A proline sits on a helical face of YgiN, a putative quinol monooxygenase from Pseudomonadota, and around it lies the site our nanobody is modelled to cover. We compare a series of mutants, each against the best design so far, which we call the current lead. All the structures and binding effects here are computed, and none is an experimental measurement.

Here is the target: MIHVVAIITTEAGKRAEVLEAFAKIVPLVHAESGCIEYQPVTDADGAGSNQTPLGPDTFIVAEKWASMDELKAHSASDHMAEYARTVKGLIAGRKVHILN

And here is the starting nanobody: EVQLLESGGGEVQPGGSLRLSCAASGFTSSLPNMSWYRQAPGKQREWVSVIYDDGLIKYAESVKGRFTISRDNAKNTLYLQMSSLRAEDTAVYYCAKLQVDSRGRLRTYWGQGTLVTVKP

The predicted pose of the binder on its target:
Amino acid sequence: MIHVVAIITTEAGKRAEVLEAFAKIVPLVHAESGCIEYQPVTDADGAGSNQTPLGPDTFIVAEKWASMDELKAHSASDHMAEYARTVKGLIAGRKVHILN
Amino acid sequence: EVQLLESGGGEVQPGGSLRLSCAASGFTSSLPNMSWYRQAPGKQREWVSVIYDDGLIKYAESVKGRFTISRDNAKNTLYLQMSSLRAEDTAVYYCAKLQVDSRGRLRTYWGQGTLVTVKP
């Protein structure tokens, strides 16, 4: 089981546009071999004072993959390449934590 | 805003057919992607099929050749035609829509589900 936390920071004001593009590839990622979980998330409402906010220009993708090989295949997929082209210039930063 | 209601589930014999419907409201003129998922008892929800606003269609490998997704824009309705049903197709079927809301957050909208039982 490979857990991934991808922290994506967009250029200011661009998160909605990036998430629109991201939403189009989510079902394709769900169809990939070894995809157990693939969920873009943003700050929840109602979480109270214990929440450390991501802020309006950041989202997280919470992922689970059955194997490292399947995670690598995901990264090399045509739909991930298409997404990257679509959001080129809209991403300010990306931090990816690959965990087990 | 977006509301999804599945129907058409029921009991069917192996090899049989069913047509599921998902009535949707709150659609915009730029229809976002729509999906079918299913959840068998004791299992995680799994993706079944997607249709995109440009008409591109994809299926899970386990249902290719047996299931057909379609959409009727005049009725704001998503369909899943299921054929050659097997016992392993027994599940609650959900339609789903991912949409960026007016606050710029990605939301997944789910229907209540419709049960499909393939009798042994």

Numbering runs sequentially along each chain, without an antibody scheme. That proline is target P27. The binder's framework residues Y37 and W47 meet target H30, while CDR2 lies against K24, P27 and L28. CDR3 covers the helix from R15 to V26 and reaches over to the target's acidic D45.

We begin with N33D, L98N and R103N, which together are predicted to be tolerated, leaving the lead unchanged. Binder residue 33 trades a hydrogen bond to the target's A23 backbone for a salt bridge to K24, which binder D53 also engages. Meanwhile, residue 98 loosens its hold on target A23 and V26, and residue 103 loses its salt bridge to D45. Gains and losses may cancel.

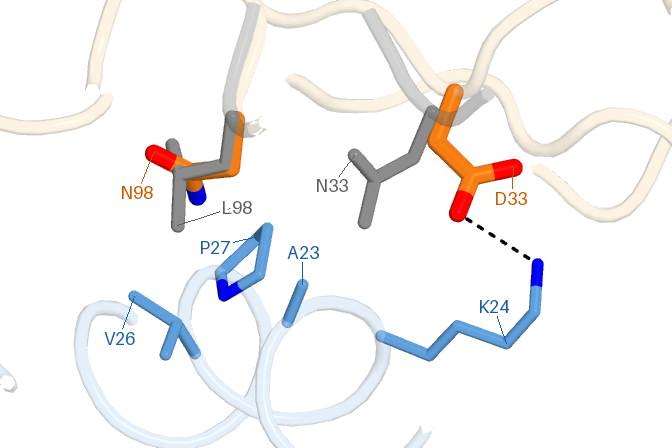
L98N and N33D are shown by target A23, K24, V26 and P27, with old side chains gray, new ones orange and target residues blue. Here and below, any dashes link polar atoms that lie close in one sampled model; only those that persist from model to model count as bonds in the text.

With G104A, predicted affinity is far higher, and this mutant becomes the current lead. The backbone hydrogen bond to target R15 stays, and the new methyl group rests against A16. Alanine probably fills a small space, and it may also stiffen CDR3.

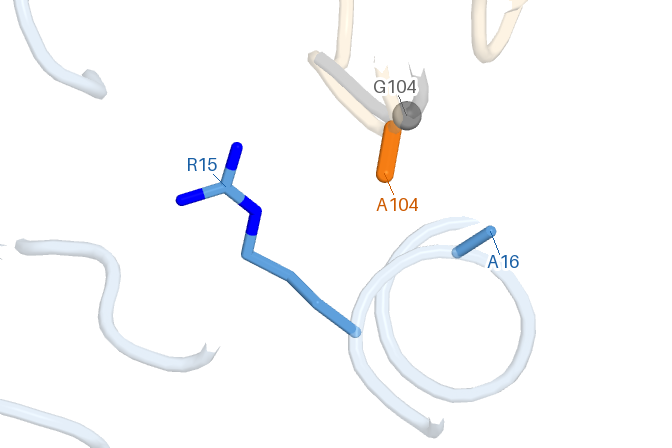
G104A is shown beside target R15 and A16.

N33T is predicted to bind about as well, so we keep the lead. Threonine gives up the hydrogen bond to target A23 and finds no lasting partner, while binder W47 gains contact with P27 and L28. That hydrogen bond seems dispensable.

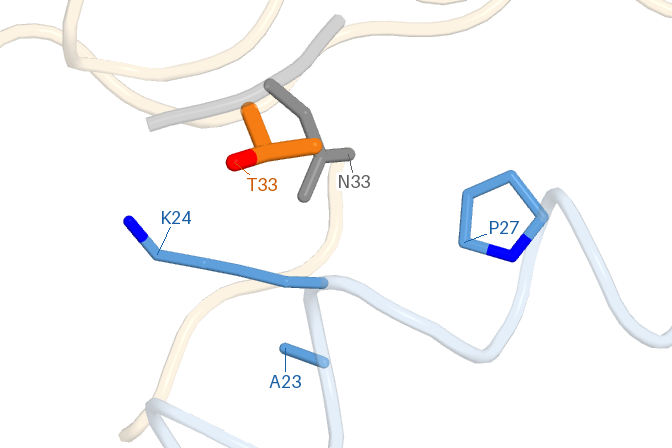
N33T is shown with target A23, K24 and P27.

R105K is predicted to be tolerated, and we do not carry it forward. The salt bridge to target D45 gives way to contact with T42 and a hydrogen bond to the D43 backbone. Binder Q44 and A104 also settle against target I36 and R15, respectively. These contacts, or the retained positive charge, may cover the loss.

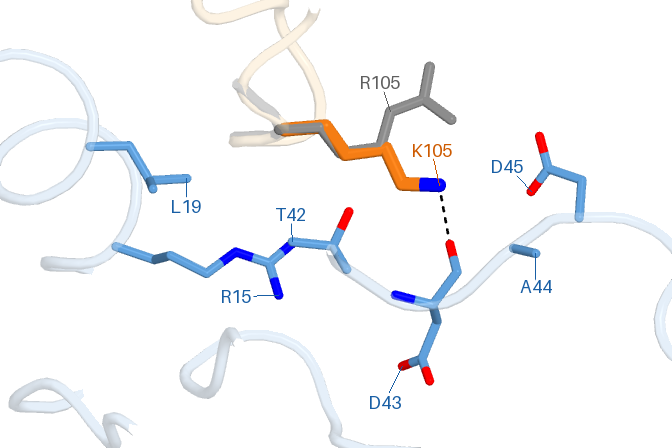
R105K is shown among target R15, T42, D43 and D45.

N33I is expected to help, and it joins the current lead. In place of the hydrogen bond, isoleucine lies against target A23 and K24. It has more hydrocarbon than threonine, which plausibly lets it reach the alanine and the nonpolar stem of the lysine.

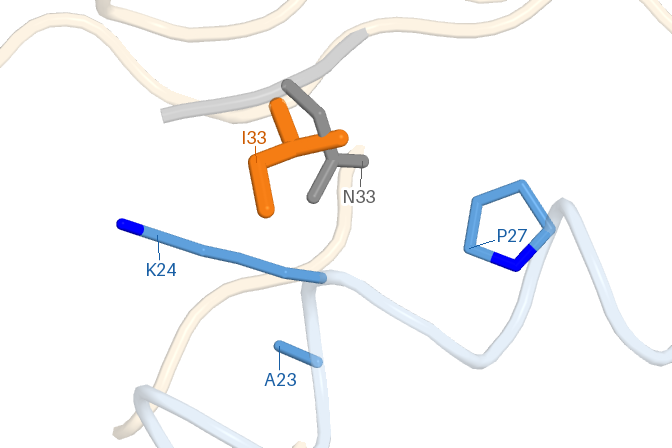
N33I appears beside target A23, K24 and P27.

V100Y is predicted to bind far more weakly, so valine stays. Valine nestles against target A16, L19 and E20, whereas tyrosine only grazes them. Binder Y37 loses its hydrogen bond to target H30, and binder R103 and A104 lose theirs to R15, although D53 gains a salt bridge to target K24. The ring is probably too bulky and shifts the whole nanobody.

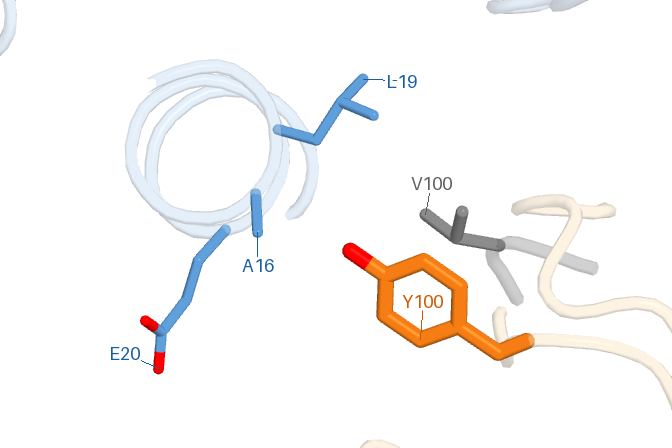
V100Y is shown by target A16, L19 and E20, with the old binder superimposed on the new pose.

S35G leaves predicted affinity about the same, and the lead stands. Serine only brushes target P27, and glycine makes no consistent contact, so there seems little to lose. Binder D53 comes near the similarly charged target E20, without evident cost.

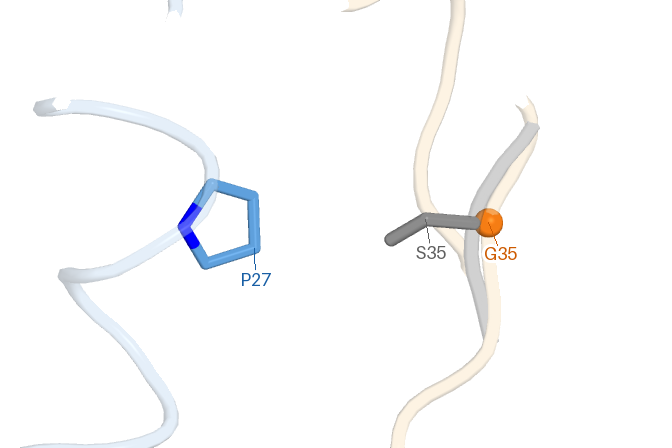
S35G is shown near target P27.

L106G is predicted to be very damaging, and we drop it. Leucine spans target L19 and A23 on the helix and P40 on a strand, while glycine scarcely reaches this surface. Removing the side chain presumably leaves a hydrophobic hollow empty.

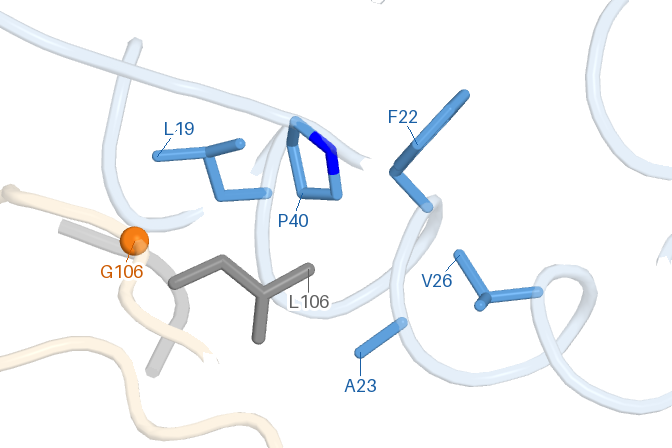
L106G is shown with target L19, F22, A23, V26 and P40.

R105Q is predicted to bind worse, so arginine remains. Glutamine loses the salt bridge to target D45, though it touches T42 and hydrogen bonds to it and to the D43 backbone. Lysine makes similar contacts without a penalty, which suggests that positive charge near these aspartates matters more than one particular bridge.

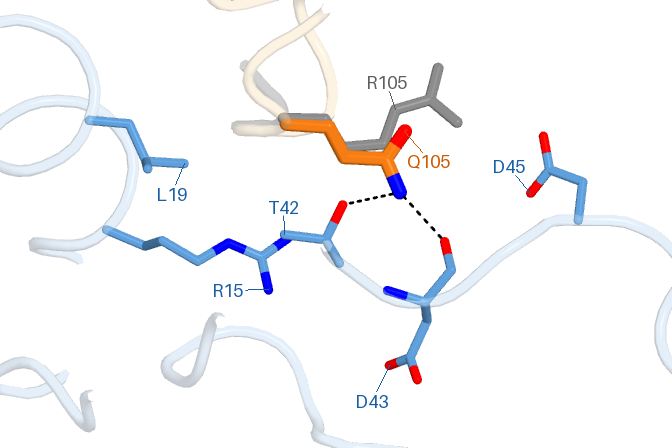
R105Q appears among target R15, T42, D43 and D45.

Now we combine Y52D, V100L and A104G, and predicted affinity is far lower, so none is kept. Aspartate loses the tyrosine's packing and backbone hydrogen bond at target K24. Leucine keeps the valine's partners, but glycine pulls away from target R15 and A16, and binder residues 103 and 104 both lose their hydrogen bonds to R15. Undoing the alanine probably contributes, but we cannot apportion the blame.

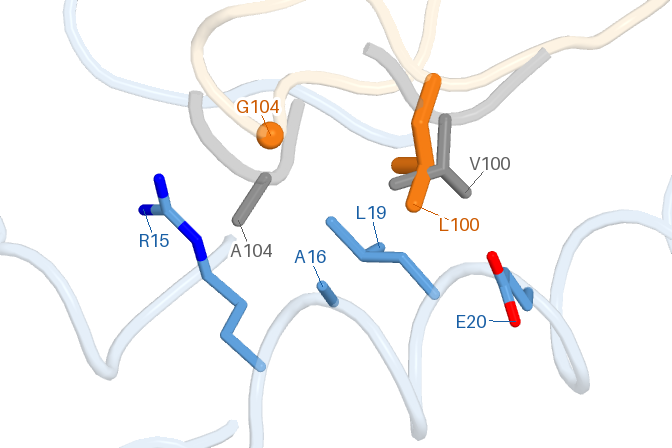
V100L and A104G are shown with target R15, A16, L19 and E20.

L98V is expected to hurt, and we set it aside. Leucine contacts target A23 and V26, while the shorter valine reaches only A23. Lost reach may be the cause, although asparagine is tolerated here in the earlier combination, where new salt bridges could mask a cost.

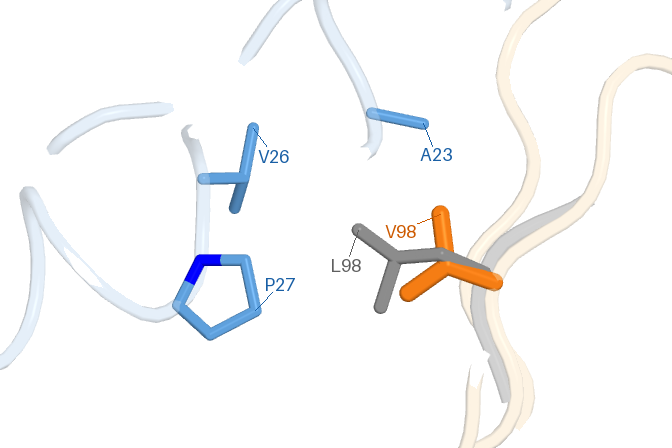
L98V is shown beside target A23, V26 and P27.

The mutant carrying S35D, V50I and Y52F is predicted to bind much worse, and the lead is unchanged. Residue 35 still skims target P27, and residue 50 still rests on it. Phenylalanine contacts target K24 and L28 but lacks the hydroxyl to bond with the K24 backbone. That loss could matter, as could a charge placed near the nonpolar proline, and this mutant cannot separate them.

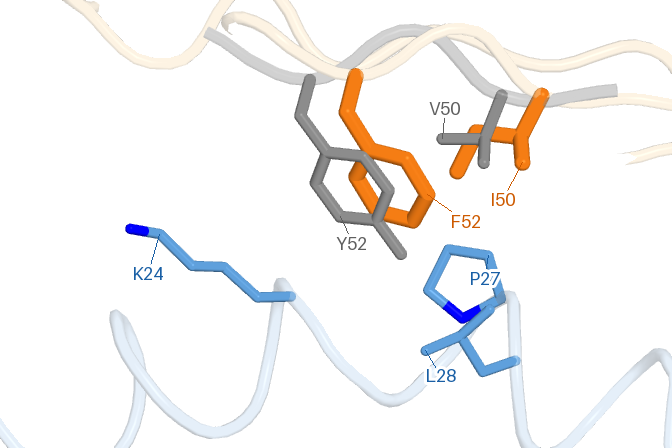
Y52F and V50I are shown with target K24, P27 and L28.

Together, Y52M, R103G and A104G are expected to hurt badly, and we discard them. Methionine lies along target K24, P27 and L28 without the tyrosine's hydrogen bond. Residue 103 loses its links to target D45 and R15, and residue 104 keeps its hydrogen bond to R15 but no longer fits against R15 and A16. Adjacent glycines may also make CDR3 too flexible.

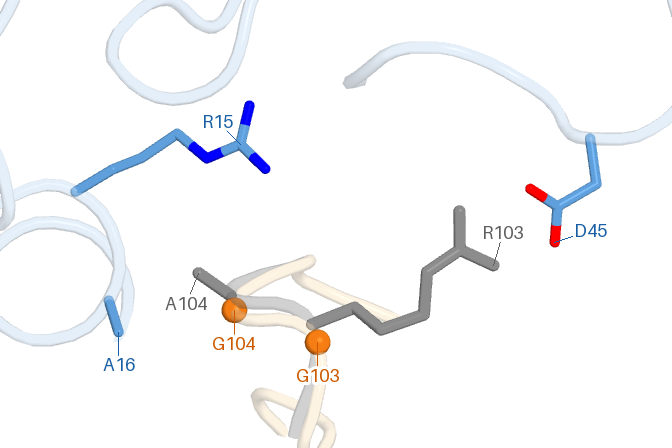
A104G and R103G are shown by target R15, A16 and D45.

For R105Y, predicted affinity is much lower, so we keep arginine. Tyrosine leans on target R15 and D43 instead of pairing with D45, and binder R103 loses its backbone hydrogen bond to R15. Binder R107 takes up a salt bridge with D45, apparently too little to make up for a bulky, uncharged ring.

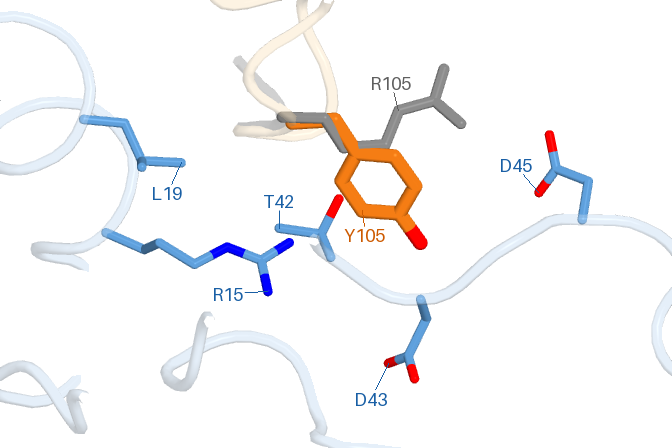
R105Y is shown among target R15, T42, D43 and D45.

With V50M, D53S and L98F, the nanobody is predicted to bind more tightly, and all three enter the current lead. Methionine keeps target P27 and extends to L28, which binder W47 now contacts too. Residue 98 moves from target A23 and V26 onto P27, and residue 53 gives up a glancing contact with K24. Fuller nonpolar cover around the proline is a plausible reason, though no single mutation can take the credit.

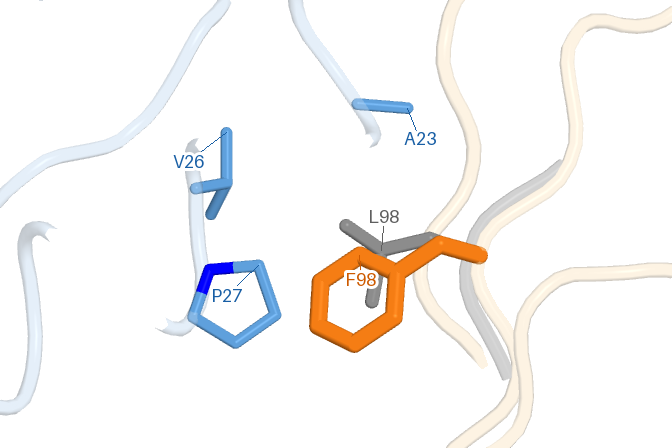
L98F is shown beside target A23, V26 and P27.

L106V is predicted to bind far worse, and leucine stays. Valine leaves target L19, A23 and P40 for V26 and H30, with a backbone hydrogen bond to Q39, while binder R103 loses its hydrogen bond to R15. The shorter side chain seems unable to hold the loop in its original seat.

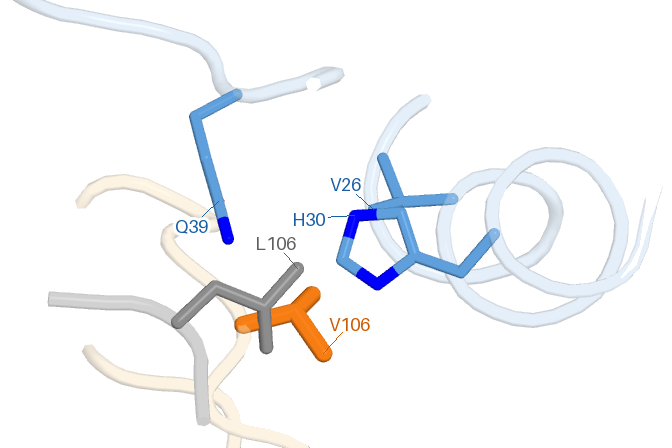
L106V is shown by target V26, H30 and Q39, with the old binder superimposed on the new pose.

K58I is predicted to be strongly damaging, and we leave it out. Both side chains contact target L28, although binder W47 loses its own contact there. The contacts do not explain so large an effect.

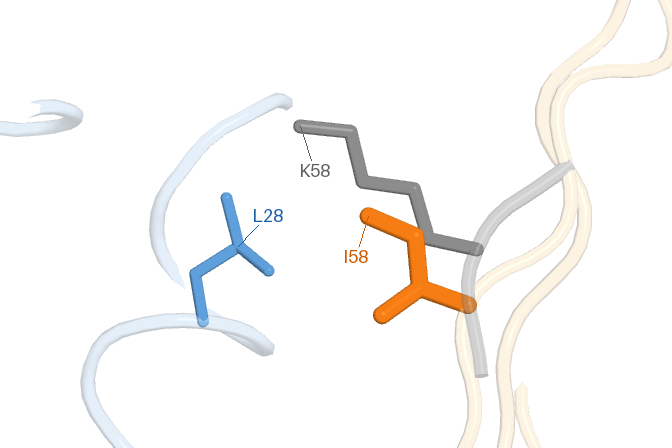
K58I is shown next to target L28.

The best design overall therefore carries N33I, V50M, D53S, L98F and G104A. It is predicted to bind far better than the start, and its interface is modelled with confidence.

Here is its sequence: EVQLLESGGGEVQPGGSLRLSCAASGFTSSLPIMSWYRQAPGKQREWVSMIYSDGLIKYAESVKGRFTISRDNAKNTLYLQMSSLRAEDTAVYYCAKFQVDSRARLRTYWGQGTLVTVKP

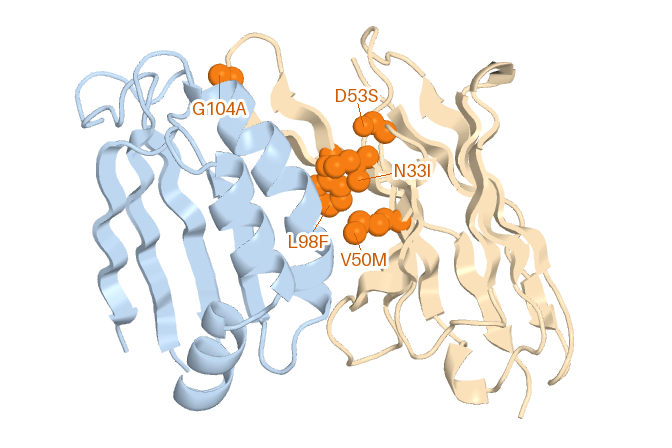
The whole final complex is shown with the target pale blue, the binder pale orange and the side chains that differ from the start as orange spheres.

So what does this target want? The predictions favor closely fitted nonpolar side chains along its helical face. In the binder, that means alanine at 104 against target R15 and A16, a compact valine at 100, leucine at 106 spanning helix and strand, and isoleucine at 33 against target A23 and K24. Around target P27 and L28, they favor binder W47, M50 and F98, with the last two supported only as part of a combination.

They also favor keeping the polar residues around this patch: a positive charge at binder 105 near target D43 and D45, and lysine at 58. The best model retains hydrogen bonds from the CDR3 backbone to target R15, from Y37 to target H30 and from Y52 to target K24, though none is tested in isolation. What they advise against is a large ring at 100, a shortened side chain at 106, valine at 98, glycine at 104 and a neutral residue at 105.